Researcher: The target is an HPt domain-containing protein from Desulfonatronospira, possibly one domain of a longer chain. The binder is a 91-residue minibinder. How does the starting design sit?
Target sequence: MDKSQAYLENLDKIFSGDKALILKACQSFIKHSKTYMEIIHEAHRHKNGPELKRIAHSFKASFVMFGDADAQNAACDLEKIGADDKWDNCATKIKNFNDQLQNSIYHIQKILDSKFESI
Starting binder sequence: MKKEKLKELEKIVEEWAKAEDTVESYKKTLESLEKLDFPSNEDVQIAIKGAKKLVKRAEKNGDAEDIELLRKMLDEALSLALDYLKEKIEE

Backbone model:
Amino acid sequence: MDKSQAYLENLDKIFSGDKALILKACQSFIKHSKTYMEIIHEAHRHKNGPELKRIAHSFKASFVMFGDADAQNAACDLEKIGADDKWDNCATKIKNFNDQLQNSIYHIQKILDSKFESI
Amino acid sequence: MKKEKLKELEKIVEEWAKAEDTVESYKKTLESLEKLDFPSNEDVQIAIKGAKKLVKRAEKNGDAEDIELLRKMLDEALSLALDYLKEKIEE
């Protein structure tokens, strides 16, 4: 199944077809993604466990709305690093998270571009 | 003021941990969270609005999948609100 379509189906389920709320959720995700990656890198650099956990948890909430289990797992990995204060694999987990995030941004932007015509 | 709102939210979270796995229990939690009002936090507002839609859906259908999704949405909304208030107080 196309991931953009799967995302839209989950958003539609959560918001009961309310196009204005779906739009707000998509726009909020794009807006916050730019800022949150900077914060994740700073948290890694300073080994700020609480901050990494907080930001990863916020992204996990977004991925729940999208129904993206792989992205949820990537966020959960960062959340665990922050909670456990064990940084051995953090760079690898951040890379995986960023890969998932960029893929999600692409699909959300695709929804925004195509669904404004349909919504 | 912010400390008082945090204490009320912590009570909601404590009650949430004990909540029955039912739509009525989750609806009560959502109503309590909504009344605390988080006008400056867009993520919390969106999560609350999504949860409200899921409550209506779950009340209509009674689908176990919808109830589970509602629970996950409330978990995330409460965590986001809690993190937000703790961050603001520590500033």

Modeller: The binder's helices 3 and 4 lie against the target's helices. From helix 3, I46 packs on target F15, K24, A25 and M65, K53 pairs with D18, and D43 hydrogen-bonds to S28. From helix 4, E65 and D66 form salt bridges with K13, E76 and S79 hydrogen-bond to H57, and E87 pairs with R54. Structures and effects alike are computed from modelled interfaces; no experiment has measured them.

Researcher: The first variant carries E42D in a loop, plus E76T and D83Q on helix 4. What happens?

Modeller: Predicted binding is stronger, so this becomes the working design. E76 hydrogen-bonds to H57 and packs on A61; T76 keeps the packing and bonds to A61's backbone instead. D83 only packs on R54, whereas Q83 hydrogen-bonds to it and also packs on Y36 and I55. Position 42 has little contact either way. Q83's wider contact may help, but the mutations come together and can't be ranked.

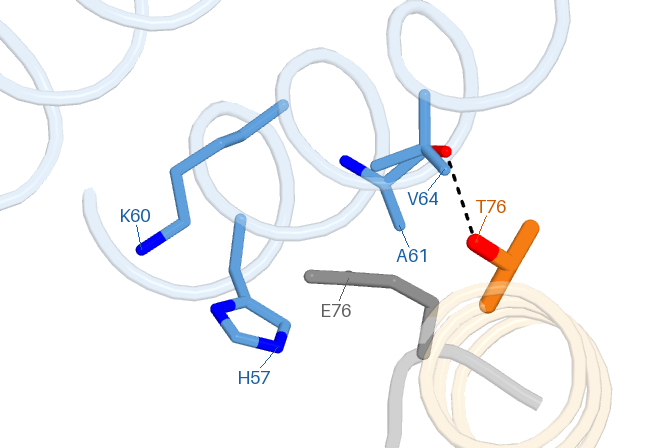
E76T near target H57, K60, A61 and V64, with the old side chain in gray, the new one in orange and the target's residues in blue. The close-ups each come from a single predicted structure, whose polar contacts are dashed; the text goes by what most predictions agree on, which may be fewer bonds.

Researcher: Next, K53R on helix 3 with S79N and L80F on helix 4.

Modeller: Predicted binding is about the same, and the working design stands. R53 keeps the salt bridge with D18 and the packing on F15, as expected when one positive charge replaces another. N79 gains contact with H57 and S58, and F80 with S62 and M65. Why these additions bring no net gain isn't clear from the contacts.

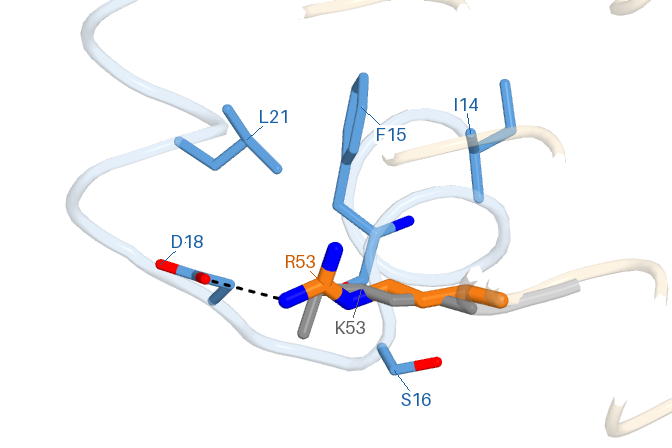
K53R beside target I14, F15, S16, D18 and L21.

Researcher: What about D43N and I46E, both on helix 3?

Modeller: Predicted binding is much weaker, and the variant is dropped. In the working design D43 hydrogen-bonds to S28 and H32, while I46 packs on F15, K24 and A25. The model finds no reliable placement for the variant. Putting a charge where I46 meets F15 and A25 is a likely problem, though D43N can't be cleared.

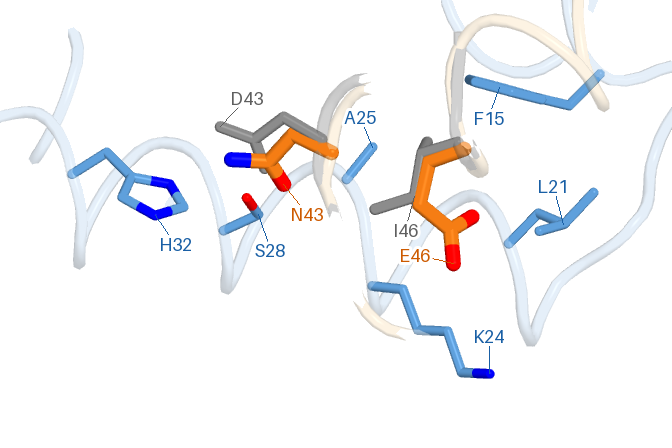
D43N and I46E, laid onto the earlier design's pose, near target F15, L21, K24, A25, S28 and H32.

Researcher: Then L54E on helix 3, with L69T and K86E on helix 4?

Modeller: This is predicted to impair binding severely, so the working design is unchanged. L54 packs on I14, L69 on K13 and I14, and K86 on R54 despite their like charges. The variant has no dependable pose. E86 should suit R54 by charge, so the loss of greasy contact around I14 is the likelier cause, but nothing here separates the three.

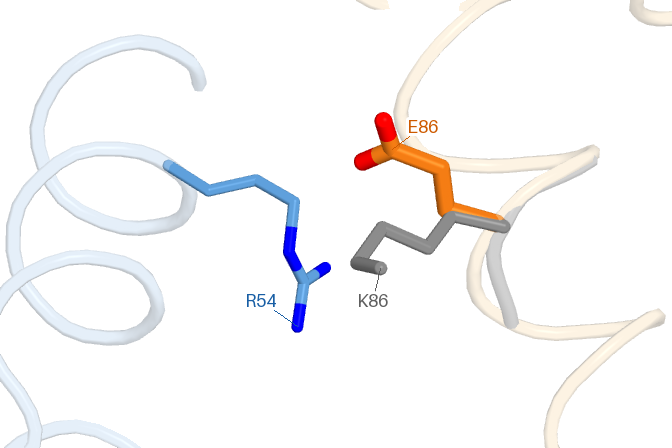
K86E, laid onto the earlier design's pose, beside target R54.

Researcher: Now R57D on helix 3 and S79H on helix 4.

Modeller: Much weaker predicted binding again; neither mutation is kept. R57 hydrogen-bonds to S16 and to the backbone of K13, while S79 makes only slight contact near H57. With no trustworthy pose, the new contacts are unknown. An aspartate can't replace arginine's long, positive side chain, which may explain part of the loss.

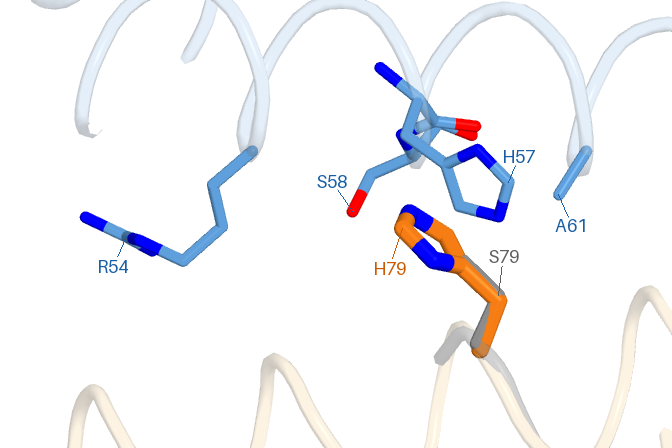
S79H, laid onto the earlier design's pose, near target R54, H57, S58 and A61.

Researcher: And R57G alone?

Modeller: It is predicted to impair binding, though less drastically than the previous pair, and R57 stays. This variant isolates the position: glycine has no side chain to hydrogen-bond to S16 or K13's backbone. That loss probably matters, although the variant's own pose is uncertain.

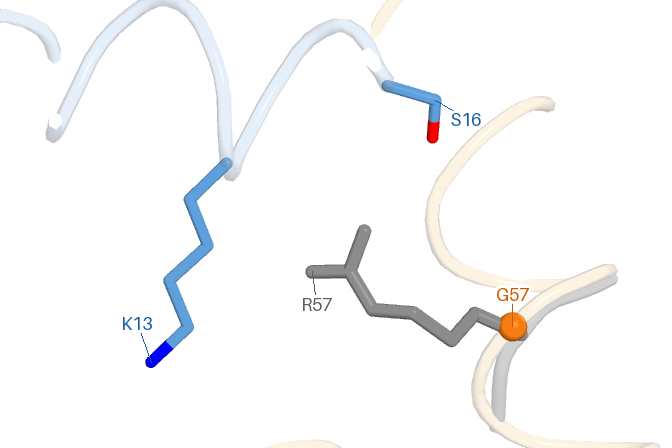
R57G beside target K13 and S16.

Researcher: Next come K72P and Q83Y, both on helix 4.

Modeller: Predicted binding is weaker, and the working design carries on. K72 packs on V64; Q83 packs on Y36 and I55 and hydrogen-bonds to R54. The variant can't be placed confidently. Proline tends to disrupt helices, so K72P is a reasonable suspect, but Q83Y may contribute.

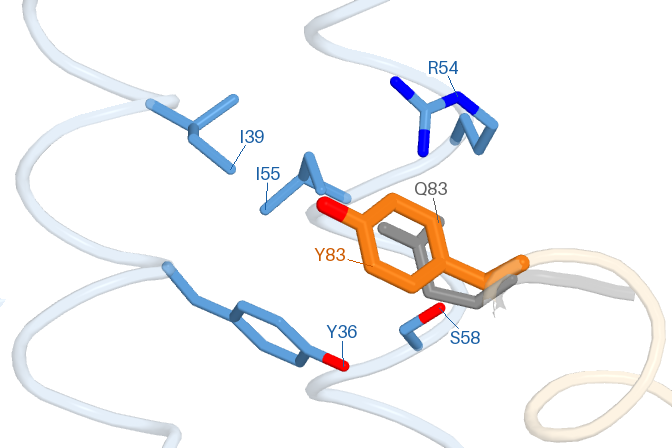
Q83Y, laid onto the earlier design's pose, near target Y36, I39, R54, I55 and S58.

Researcher: What do D43K on helix 3 and E65W and E90Q on helix 4 do?

Modeller: Predicted binding is much weaker, so all three are set aside. D43 hydrogen-bonds to S28 and H32, E65 forms a salt bridge with K13, and E90 is only loosely near R54. No firm pose emerges for the variant. Tryptophan has no charge to offer K13, a plausible part of the loss, but the effects can't be divided.

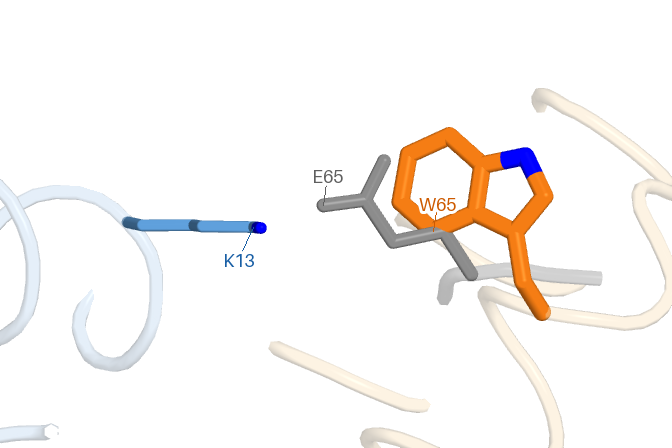
E65W, laid onto the earlier design's pose, beside target K13.

Researcher: S79T, by itself?

Modeller: Predicted binding is stronger, and T79 joins the working design. S79 had only slight contact with H57, S58 and A61; T79 hydrogen-bonds to H57 and packs on it and A61. Threonine keeps serine's hydroxyl and adds a methyl group, which likely fills the space better. Nearby, L80 now packs on S58.

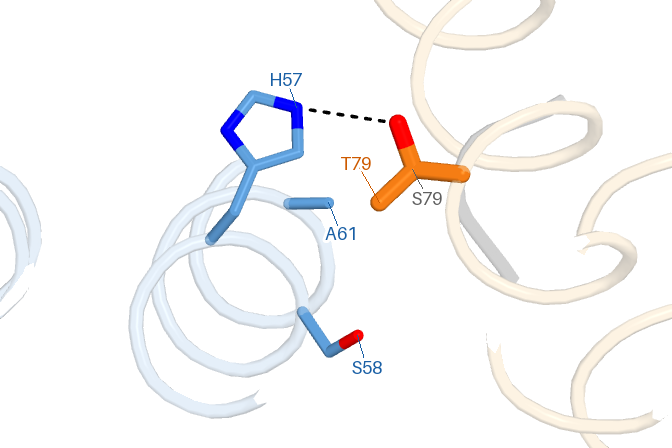
S79T beside target H57, S58 and A61.

Researcher: Then D43L at the start of helix 3, with K86Y on helix 4.

Modeller: Predicted binding is much stronger, and both mutations are carried forward. D43 hydrogen-bonds to S28 and H32; L43 gives that up to pack on S28, H32 and M65. The backbone of N41 now hydrogen-bonds to S28. Y86 still packs on R54, without lysine's like charge. Greasy contact with M65 may favor L43, but the pair shares the credit.

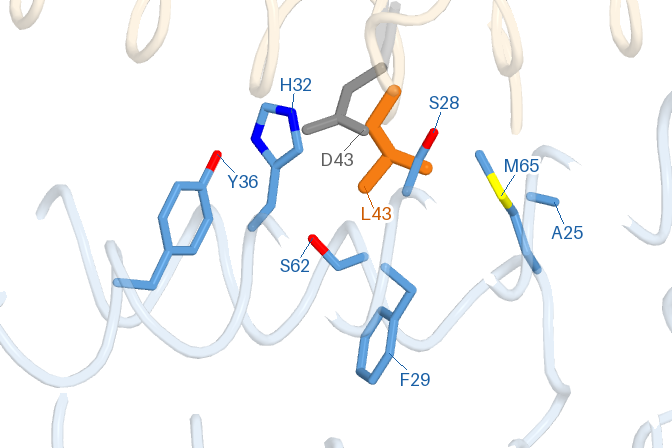
D43L near target A25, S28, F29, H32, Y36, S62 and M65.

Researcher: How do L69M and K72F on helix 4 fare?

Modeller: They are predicted to impair binding severely, so the working design keeps L69 and K72. L69 packs on K13 and I14, while K72 lies loosely near V64. The variant's pose is unreliable. Methionine is greasy too, so lost hydrophobicity at 69 is a poor explanation; the contacts don't settle the cause.

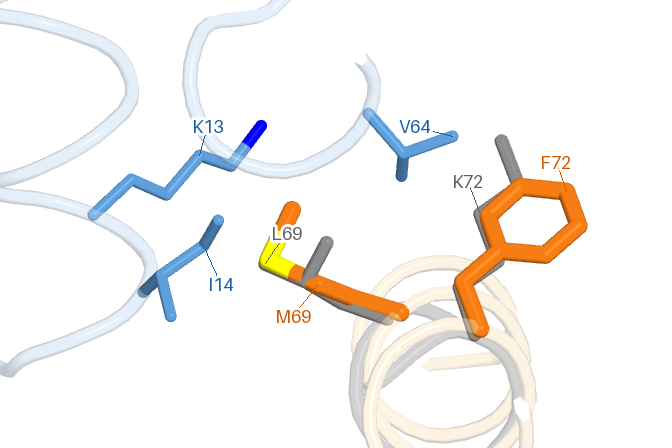
L69M and K72F near target K13, I14 and V64.

Researcher: G50F, on helix 3?

Modeller: Much weaker predicted binding, from this mutation alone. G50 sits close to I14 and F15 with little contact of its own. No secure pose survives the change, and G50 is retained. A large aromatic ring probably doesn't fit where there was no side chain.

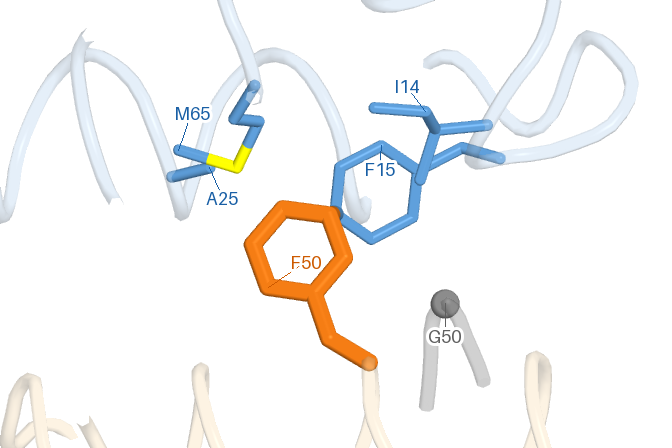
G50F near target I14, F15, A25 and M65.

Researcher: What about E65D and L80K, both on helix 4?

Modeller: Predicted binding is much weaker, and the working design holds. D65 loses E65's salt bridge with K13, perhaps because its side chain is shorter. L80 packs on Y36 and S58; K80 instead hydrogen-bonds to S58 and S62. Those new bonds evidently don't compensate, but the two mutations can't be told apart.

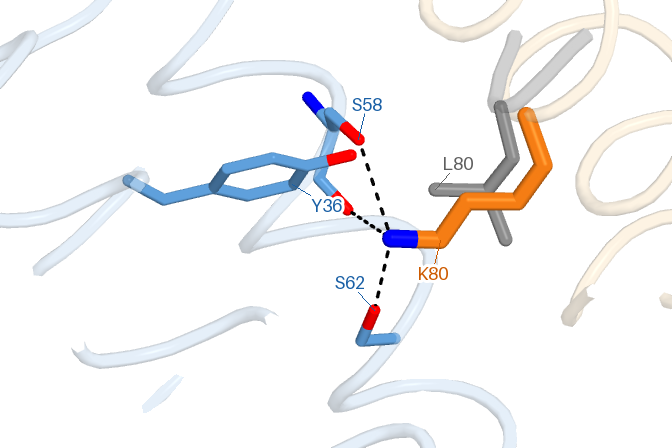
L80K beside target Y36, S58 and S62.

Researcher: D75Y and E90K, also on helix 4?

Modeller: Predicted binding is essentially unchanged, so neither is adopted. D75 has no steady contact, whereas Y75 hydrogen-bonds to H57 and packs on it, A61 and V64. E90 sits near E51 with like charge; K90 forms a salt bridge there. Meanwhile L69 loses its packing on I14 and Q83 its hydrogen bond to R54, which may offset the gains.

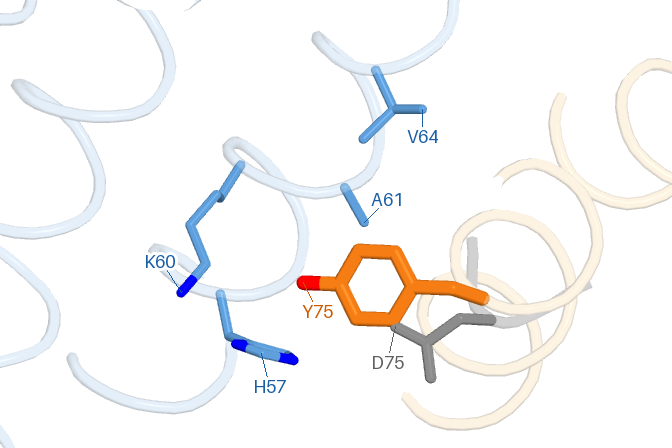
D75Y near target H57, K60, A61 and V64.

Researcher: Now T76E with Q83D on helix 4.

Modeller: Much weaker predicted binding; T76 and Q83 remain. E76 still packs on A61 but loses T76's hydrogen bond to that residue's backbone. D83 pairs with R54 and hydrogen-bonds to Y36, yet gives up Q83's packing on Y36, I55 and S58. Lost packing may outweigh the added charge pairing, though either mutation could be responsible.

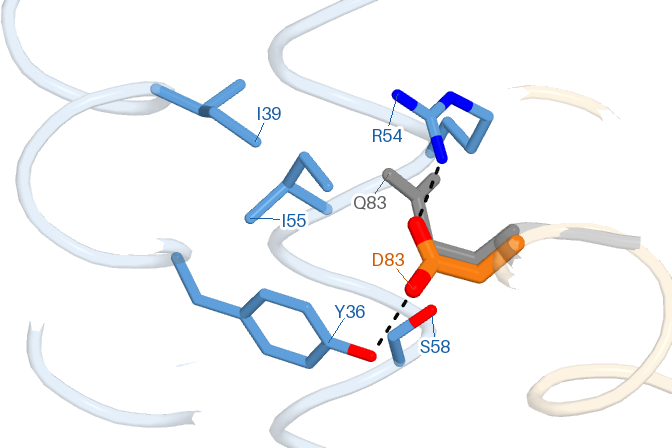
Q83D near target Y36, I39, R54, I55 and S58.

Researcher: And L80V, Q83E and Y86N together, again on helix 4?

Modeller: Predicted binding is much weaker, and the variant goes no further. V80, smaller than leucine, only grazes Y36 and S62. E83 keeps packing on Y36 and I55 and pairs with R54, while N86 loses Y86's packing on R54. Reduced packing at 80 and 86 is a likely reason, but their shares are unknown.

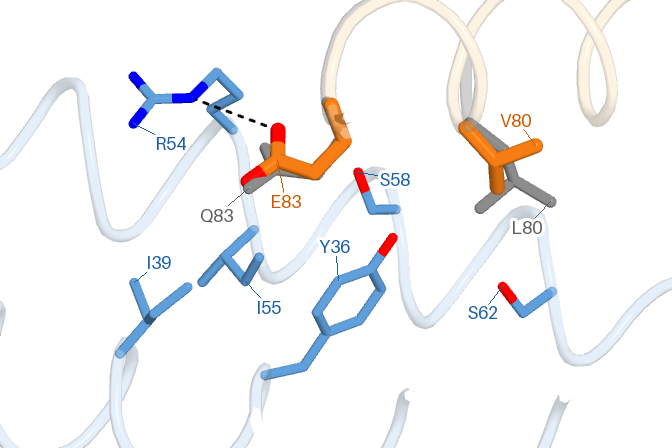
L80V and Q83E near target Y36, I39, R54, I55, S58 and S62.

Researcher: E87L, alone on helix 4?

Modeller: There is no real change in predicted binding, so E87 stays. Both side chains pack on I39. Removing the charge seems to cost little here, and the greasier leucine gains little.

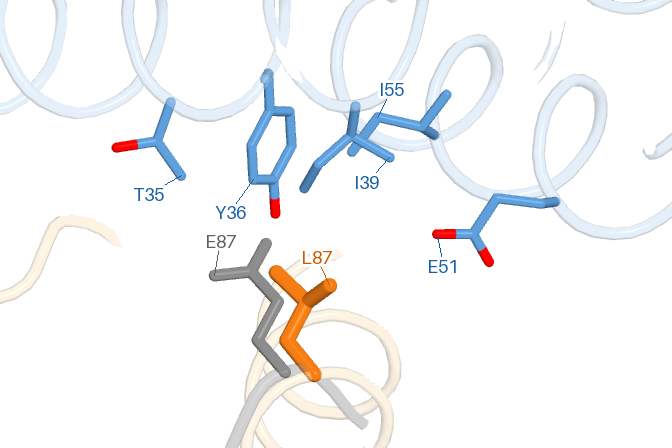
E87L near target T35, Y36, I39, E51 and I55.

Researcher: What of L69P, K72H and E87Q on helix 4?

Modeller: Predicted binding is much weaker, and the working design stays put. L69 packs on K13 and I14, K72 lies near V64, and E87 packs on I39. The variant has no confident placement. Proline probably disturbs the helix at 69, but the other mutations aren't isolated.

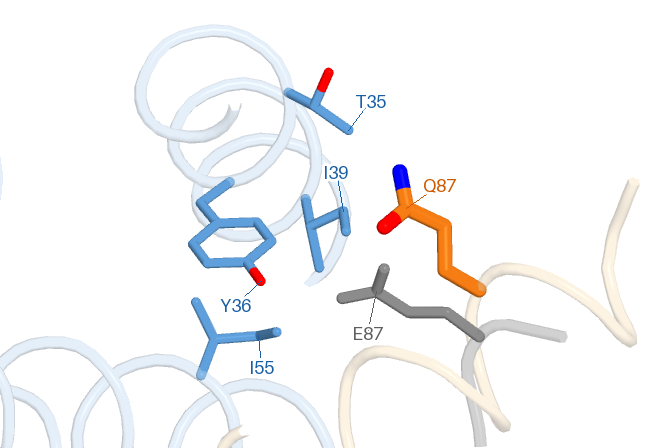
E87Q near target T35, Y36, I39 and I55.

Researcher: Which design is best overall, then?

Modeller: The working design with E42D, D43L, E76T, S79T, D83Q and K86Y. Its predicted binding is much stronger than the starting design's, though real binding remains untested.
Final binder sequence: MKKEKLKELEKIVEEWAKAEDTVESYKKTLESLEKLDFPSNDLVQIAIKGAKKLVKRAEKNGDAEDIELLRKMLDTALTLALQYLYEKIEE

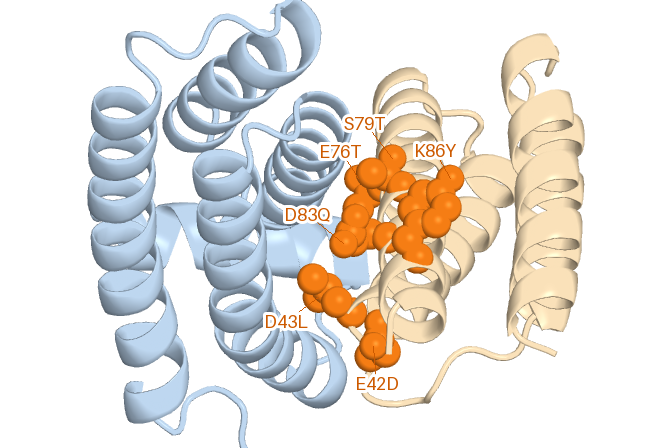
The whole final complex, with the target in pale blue, the binder in pale orange and the side chains changed from the start as orange spheres.

Researcher: So what does this target want from a binder?

Modeller: The predictions favor greasy side chains on helix 3: I46 against F15 and A25, L54 against I14, and L43 against M65. Keep position 50 small, since G50F alone is costly. R57 should stay, as its loss alone weakens predicted binding, and a positive residue at 53 suits D18.

On helix 4, E65 fits K13, and L69 fits beside I14; every replacement tried at either fails, though always in company. T79 is the clearest gain, being tested alone. T76 and Q83 arrive together, and the later swaps at each do worse in combination. Q83 suits a mixed patch of Y36, I55 and R54, where a negative charge gains a salt bridge but no predicted advantage. L80 favors a bulky, greasy side chain: phenylalanine is tolerated, while variants with lysine or valine do badly. Y86 suits R54, and 87 accepts glutamate or leucine.

Avoid charge in the greasy contacts, proline within helix 4, and judging a mutation by its new hydrogen bonds or salt bridges alone: several variants gain them without improving predicted binding.